# Mutational analysis of a minibinder against an ASCH domain-containing protein

The target is an ASCH domain-containing protein from Pseudomonadota: MDLILPLKRKWFEQIQQGIKPFEYRLKTEYWRRRLEGKSYTNVIFTLGYPRRNDETRRIKKPYAGYEIQTVICDEWSNQPQEVYAIHVMQPANR

The starting design is a minibinder of 88 residues: MKKSVKRTLKLSKNSKFIVEVEKVGDRYYAEIYYVEKSKGVKEFVGAVAIKVENGKIIFDNEEEFADIFYYDKKKLTKFMEKLIKELQ

Folding the sequences together gives this model.
């Protein structure tokens, strides 16, 4: 089972560039149900409306779990927000 | 002629989806946002492309759509059908 994470273009391109270590999702009931107590083989990042077999709009990586973090960003009103920080790059330890 | 529509689908007392669909040619493009009212947050959670064949909606990326809408696929699909009819 793979975890599918749709992204806006800016974030998708940062993953392509290898400069984004985490994908953030707000710590909501929606993401709790999808992440906590769940096992995934891969994480798949998608851009827009990918057709079947459109590899240019998909990035597949081994799923390495998540951390809980508090972040501040413009996207969420520049207020501290608890997030699931889903690994994009392999974590340094297990 | 209407080219886009934005509607809400109530999920619970504390949560809803906001769905915006735009018609471009023979396809319909949807963006889905999740709202958790108690946290005052709105978050993009998915995007799908849709076509209509023989009066039925068909998702170009159904596997990814089903995963995004894990516990409300049937309800959201019916909701999307209504939205798309508004754009036809």
């Amino acid at each position: 089972m793979d975890l599918i994470l749709p992204l806006k273009r800016k974030w998708f391109e940062q993953i392509q560039q290898g400069i984004k270590p985490f994908e953030y999702r707000l710590k909501t009931e929606y993401w709790r149900r999808r992440l906590e107590g769940k096992s995934y083989t891969n994480v798949i990042f998608t851009l827009g409306y990918p057709r079947r077999n459109d590899e240019t709009r998909r990035i597949k990586k081994p799923y390495a779990g998540y951390e809980i973090q508090t972040v501040i960003c413009d996207e969420w009103s520049n207020q501290p927000q608890e997030v699931y920080a889903i690994h994009v790059m392999q974590p340094a330890n297990r | 002629m209407k080219k886009s529509v934005k509607r809400t689908l109530k999920l619970s007392k504390n949560s809803k989806f906001i769905v915006e669909v735009e018609k471009v040619g023979d396809r319909y493009y949807a963006e889905i946002y999740y709202v958790e009212k108690s946290k005052g947050v709105k978050e993009f959670v998915g995007a799908v492309a849709i076509k209509v064949e023989n009066g039925k909606i068909i998702f170009d990326n159904e596997e990814e759509f089903a995963d995004i809408f894990y516990y409300d696929k049937k309800k959201l699909t019916k909701f999307m059908e209504k939205l798309i009819k508004e754009l036809q």

The site includes a helical patch of the target (Tyr30, Trp31 and Arg34), strand residues (Ile4, Pro6, Leu7, Arg25, Leu26 and Arg58) and loops bearing Lys8, Thr28, Tyr49, Arg51 and Trp76. The binder meets it mainly through its third and fourth strands and its first helix.

Every mutation is made in the binder, and each round starts from, and is compared with, the best design so far. All structures and effects described here come from computational prediction, not measurement.

## Round 1: glutamate 43 to phenylalanine, aspartate 60 to tyrosine, tyrosine 71 to phenylalanine

Together, these mutations are predicted to be deleterious and are dropped. On the fourth strand, Glu43 hydrogen-bonds to the target's Trp31 and Leu26 backbone, whereas phenylalanine can only rest against target Tyr30 and Trp31. Positions 60 and 71 lose touch with the target, the binder shifts, and its Glu31 gives up a salt bridge to target Lys8. The lost polar contacts are a plausible cause.

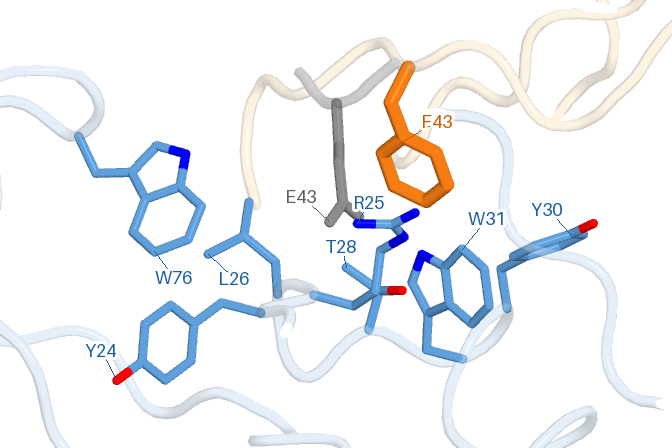
Glutamate 43 to phenylalanine near target Leu26, Tyr30 and Trp31, with the old side chain gray, the new one orange and target residues blue. Throughout, dashed lines are the polar contacts of just the one model drawn; the description keeps to bonds found in a majority of the models.

## Round 2: tyrosine 34 to glutamate, lysine 42 to tyrosine

This variant is expected to be a much weaker binder than the starting design. Tyr34, on the third strand, originally lies against target Thr28 and Tyr30, while Lys42 only grazes target Trp76. Trading a packed ring for a charge may be costly, but the variant cannot be placed reliably, so its contacts are unknown.

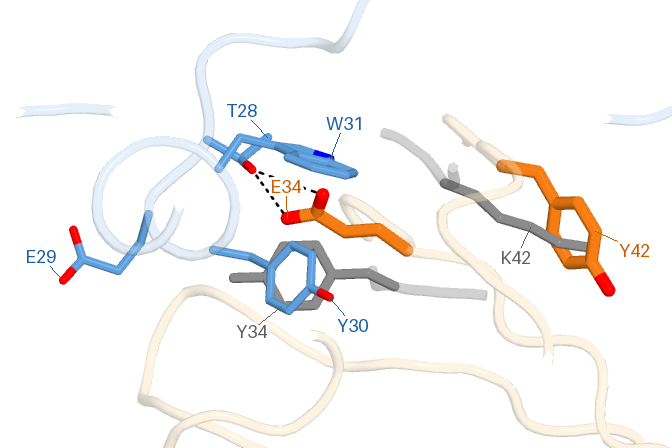
Tyrosine 34 to glutamate and lysine 42 to tyrosine, with target Thr28, Glu29, Tyr30 and Trp31.

## Round 3: alanine 30 to lysine, aspartate 60 to valine

The pair is predicted to be deleterious, so the starting design stands. Both positions are peripheral: Lys30 loses the alanine's faint contact with target Tyr49, and Val60, in a loop, still only brushes target Arg51. Binder Phe44 also parts from target Pro6. Removing a negative charge near the target's arginines may matter, though the contacts offer no clear explanation.

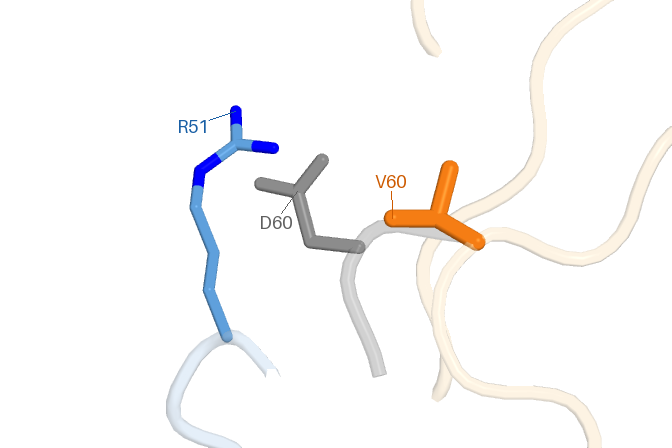
Aspartate 60 to valine beside target Arg51.

## Round 4: alanine 30 to phenylalanine, glutamate 36 to lysine, glutamate 64 to tryptophan

A much weaker binder is expected from these mutations, and none is kept. Beforehand, Glu64 in the first helix touches target Ile4 and forms a salt bridge with target Arg58, while Glu36 hydrogen-bonds to the backbone of target Glu29. No dependable complex emerges afterwards. Losing either carboxylate could be responsible, as could the added bulk at binder position 30.

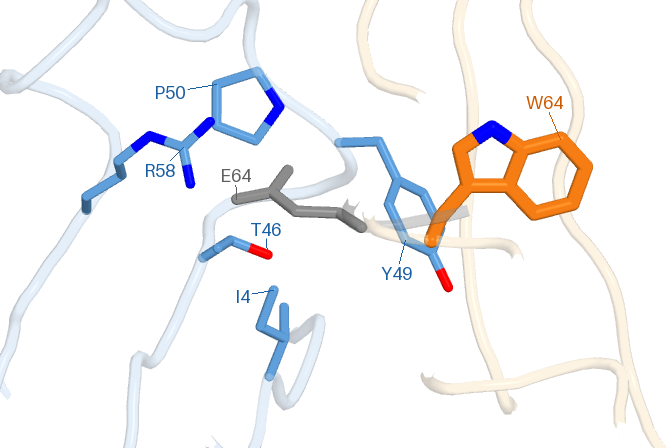
Glutamate 64 to tryptophan, with target Ile4, Thr46 and Arg58.

## Round 5: tyrosine 29 to isoleucine, glutamate 43 to valine

These mutations are predicted to be deleterious and are set aside. Ile29 still meets target Tyr49, as the tyrosine does. Val43 stays against target Leu26 but cannot make either of the glutamate's hydrogen bonds, echoing round 1. A new salt bridge from binder Asp26 to target Arg51 apparently does not compensate.

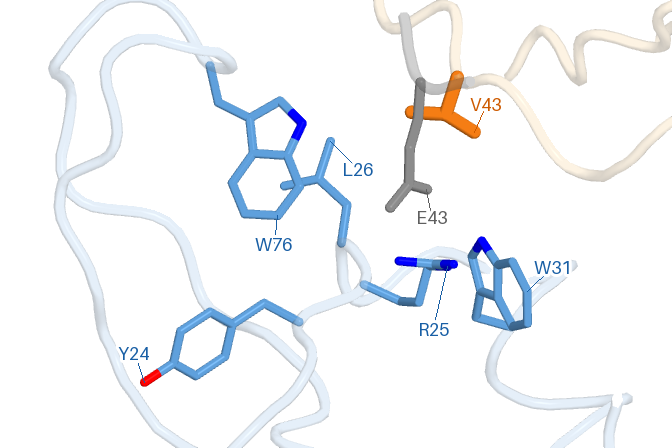
Glutamate 43 to valine among target Arg25, Leu26 and Trp31.

## Round 6: tyrosine 29 to tryptophan, aspartate 72 to glutamate

This variant is expected to be a stronger binder and becomes the best design so far. On the third strand, Trp29 keeps the contact with target Tyr49 and extends to neighbouring Gly48. In the second helix, Glu72 just reaches target Arg33, where the shorter aspartate has no lasting contact. Either broader aromatic coverage or a longer acidic side chain near a basic patch could account for the gain.

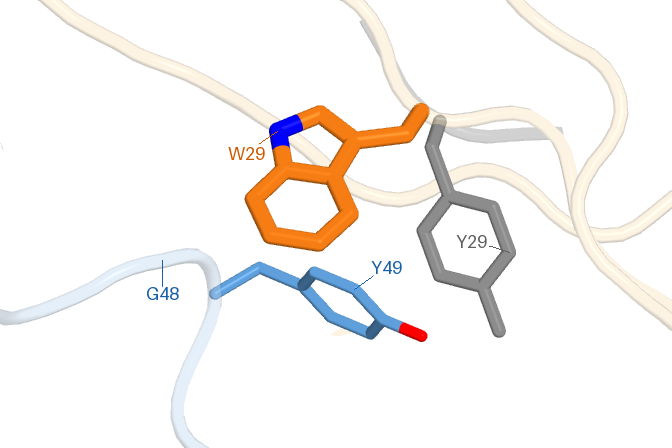
Tyrosine 29 to tryptophan beside target Gly48 and Tyr49.

## Round 7: glutamate 36 to lysine, phenylalanine 44 to tryptophan

Against the round 6 design, the pair is predicted to be strongly deleterious. Phe44, on the fourth strand, normally sits against target Pro6, Leu7 and Lys8, where tryptophan may be too large. However, the variant has no trustworthy placement, and it shares Lys36 with round 4, so the charge reversal is also suspect.

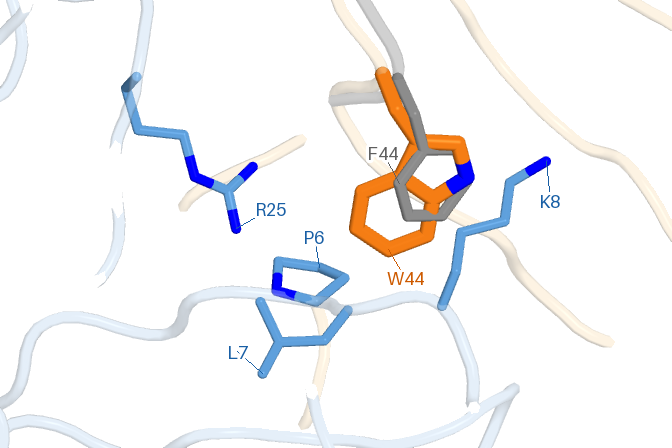
Phenylalanine 44 to tryptophan, overlaid on the earlier design's pose, with target Pro6, Leu7 and Lys8.

## Round 8: arginine 27 to glycine, valine 41 to tyrosine

The result is expected to be a weaker binder and is not retained. Val41 touches target Trp76; tyrosine keeps that contact and adds hydrogen bonds to the Trp76 backbone and target Gln81. Gly27 removes a positive charge close to target Arg51. Both changes look helpful, so these contacts do not explain the outcome. Glycine may destabilize the binder's third strand.

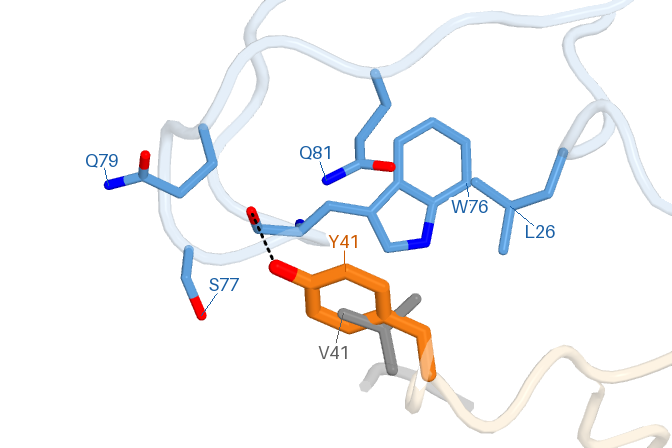
Valine 41 to tyrosine, with target Leu26, Trp76 and Gln81.

## Round 9: glutamate 43 to tyrosine, glycine 46 to phenylalanine

This combination is predicted to be strongly deleterious and is discarded. Tyr43 hydrogen-bonds to target Thr28 and Trp31 but loses the glutamate's bond to the Leu26 backbone. Phe46 presses against target Pro6 and Tyr49, where glycine hardly makes contact. Binder Glu31 and Tyr33 both release target Lys8, suggesting that the added rings disturb the surrounding polar interactions.

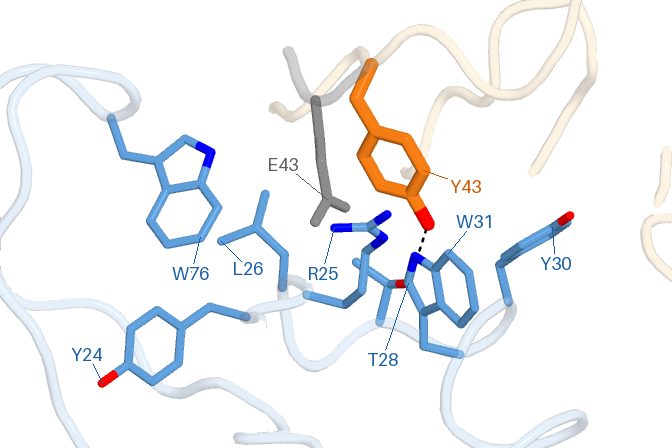
Glutamate 43 to tyrosine near target Leu26, Thr28 and Trp31.

## Round 10: phenylalanine 44 to methionine, alanine 47 to phenylalanine

The variant is expected to be a much weaker binder than the round 6 design. Met44 leaves target Pro6, Leu7 and Lys8 and only skims target Tyr49. Phe47 does settle against Tyr49, but binder Trp29 loses that loop and binder Tyr33 loses its hydrogen bond to Lys8. The vacated patch around Pro6 may outweigh the new aromatic contact.

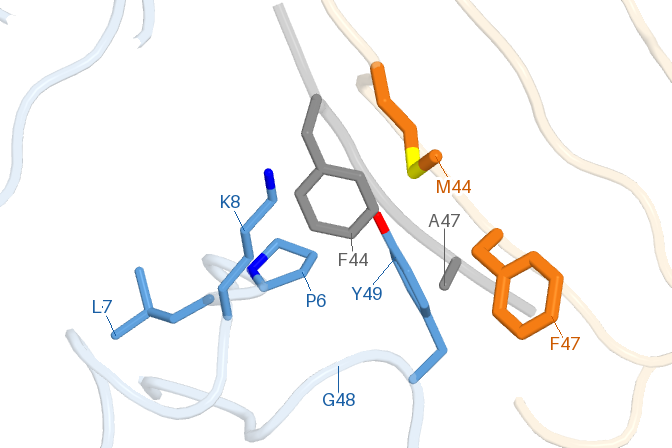
Phenylalanine 44 to methionine and alanine 47 to phenylalanine, with target Pro6, Lys8 and Tyr49.

## Round 11: phenylalanine 44 to isoleucine, alanine 49 to lysine

These mutations are predicted to be deleterious, and neither is carried forward. Like methionine, Ile44 fails to hold the target stretch from Pro6 to Lys8, which suggests that hydrophobicity alone cannot replace the phenyl ring. Lys49 adds a second possible liability, exchanging the alanine's packing against target Tyr49 for a like charge near target Arg51.

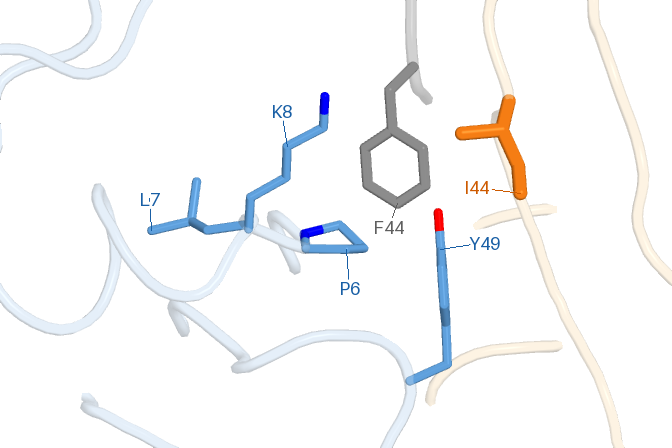
Phenylalanine 44 to isoleucine, with target Pro6, Leu7, Lys8 and Tyr49.

## Round 12: tyrosine 33 to phenylalanine, phenylalanine 69 to leucine

A weaker binder is expected, leaving the round 6 design in place. Without its hydroxyl, third-strand residue 33 cannot hydrogen-bond to target Lys8. Loop residue 69 has only a glancing contact with target Tyr30 in either form. The missing bond is the more visible explanation, although Leu69 may contribute.

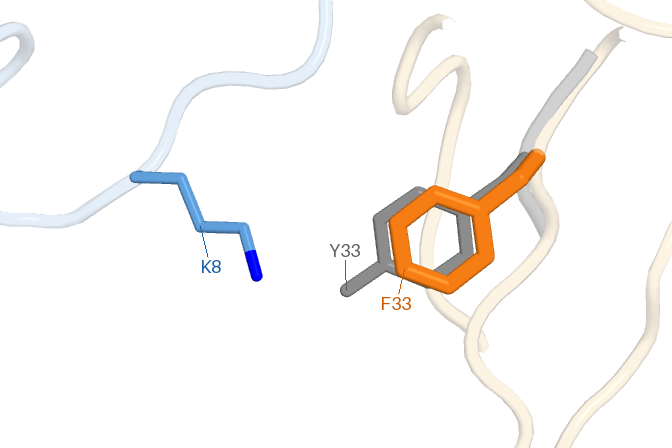
Tyrosine 33 to phenylalanine beside target Lys8.

## Round 13: aspartate 60 to glycine, phenylalanine 69 to leucine

The two loop mutations are together predicted to be deleterious and are dropped. Gly60 loses marginal contacts with target Tyr49 and Arg51, and Leu69 no longer reaches target Tyr30. Elsewhere, binder Val45 separates from target Trp31. Since so little direct contact changes, the effect may arise through the shape or flexibility of the binder's loops.

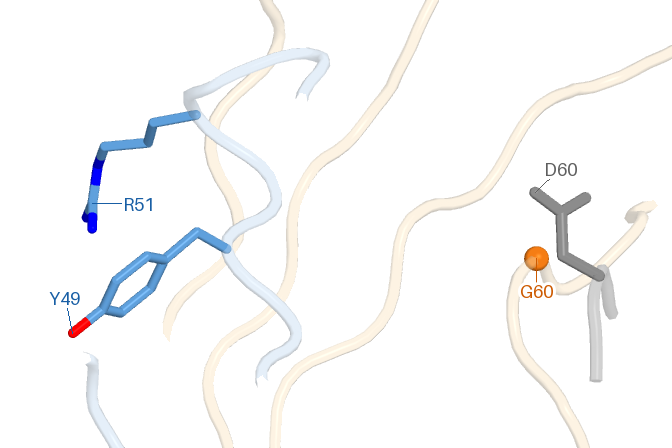
Aspartate 60 to glycine near target Tyr49 and Arg51.

## Round 14: valine 41 to isoleucine, isoleucine 68 to methionine

The pair is predicted to be beneficial, and the variant replaces the round 6 design. On the fourth strand, the larger Ile41 reaches target Leu26 and Gln81 as well as Trp76. In the first helix, Met68 preserves packing against target Ile4 and Pro6, although a backbone hydrogen bond to target Tyr30 disappears. Binder Tyr71 gains contact with target Arg34. Fuller packing is a reasonable explanation, but neither mutation is tested alone.

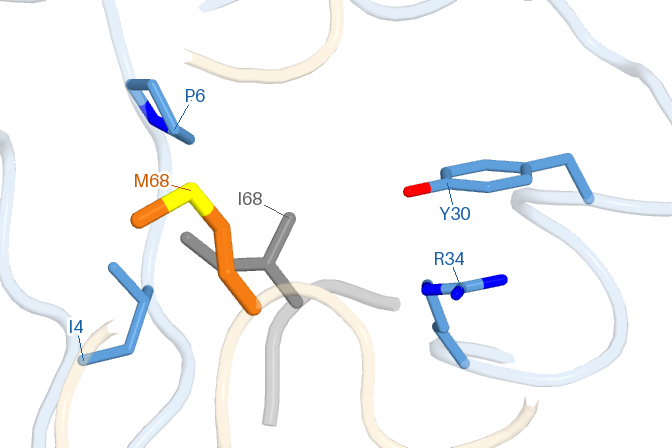
Isoleucine 68 to methionine among target Ile4, Pro6, Tyr30 and Arg34.

## Round 15: valine 45 to lysine, aspartate 67 to glutamate, glutamate 72 to histidine

Relative to the round 14 design, this variant is expected to be a much weaker binder. Before mutation, Val45 nestles against target Tyr30 and Trp31, Glu72 forms a salt bridge with target Arg34, and Asp67 scarcely meets target Ile4. The new complex is too uncertain to interpret, but burying a lysine against aromatic rings and removing an arginine's acidic partner could both be costly.

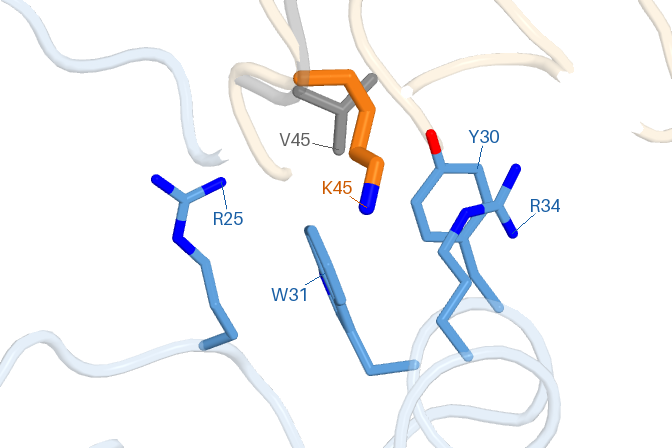
Valine 45 to lysine, overlaid on the earlier design's pose, with target Tyr30, Trp31 and Arg34.

## Round 16: isoleucine 41 to leucine, alanine 47 to phenylalanine, aspartate 67 to threonine

These mutations are jointly predicted to be beneficial and are kept. Leu41 retains the isoleucine's partners. Phe47 spans target Lys8, Gly48 and Tyr49, where alanine meets only Gly48, and Thr67 sits more closely against target Ile4. Target Tyr49 loses binder Trp29 but gains Val48, Asp60 and a backbone hydrogen bond with Asn61, a rearrangement that may underlie the gain. Phe47 also appears in round 10, so its value may depend on context, including an intact Phe44.

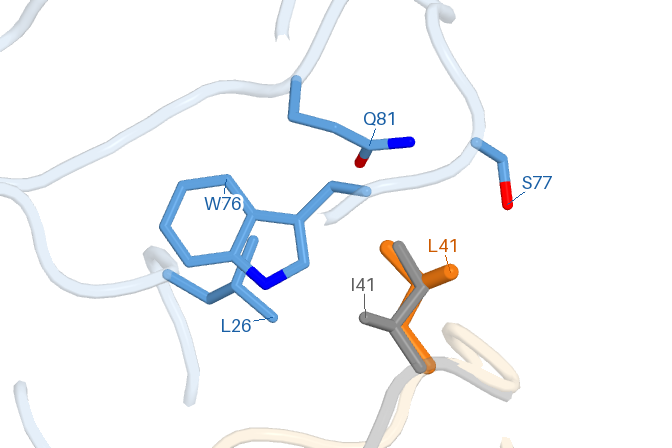
Isoleucine 41 to leucine, with target Leu26, Trp76 and Gln81.

## The resulting design and what the target favors

The round 16 design is the best overall and is expected to be a much stronger binder than the start. It carries Trp29, Leu41, Phe47, Thr67, Met68 and Glu72: MKKSVKRTLKLSKNSKFIVEVEKVGDRYWAEIYYVEKSKGLKEFVGFVAIKVENGKIIFDNEEEFATMFYYEKKKLTKFMEKLIKELQ

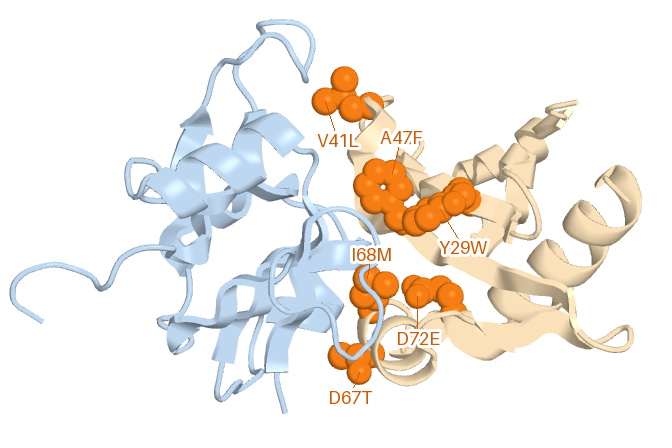
The final complex, with the target pale blue, the binder pale orange and side chains that differ from the start as orange spheres.

Because mutations always come in groups, preferences at single positions remain inferences. The predictions favor a largely hydrophobic fourth strand: leucine or isoleucine at 41 against target Leu26 and Trp76, phenylalanine at 44 over target Pro6 to Lys8, valine at 45 against target Tyr30 and Trp31, and, alongside Phe44, phenylalanine at 47 beside target Tyr49. Binder Tyr34 covers target Thr28 and Tyr30, while uncharged Thr67 and Met68 suit target Ile4.

Around this core, the predictions favor specific polar partners: Glu43 for the target's Leu26 backbone and Trp31, Glu31 and Tyr33 for target Lys8, Glu36 for the target's Glu29 backbone, and Glu64 and Glu72 for target Arg58 and Arg34, respectively. They argue against replacing binder Glu43, Phe44, Asp60 or Phe69, placing lysine at 36, 45 or 49, and adding bulky rings at the expense of existing hydrogen bonds and salt bridges.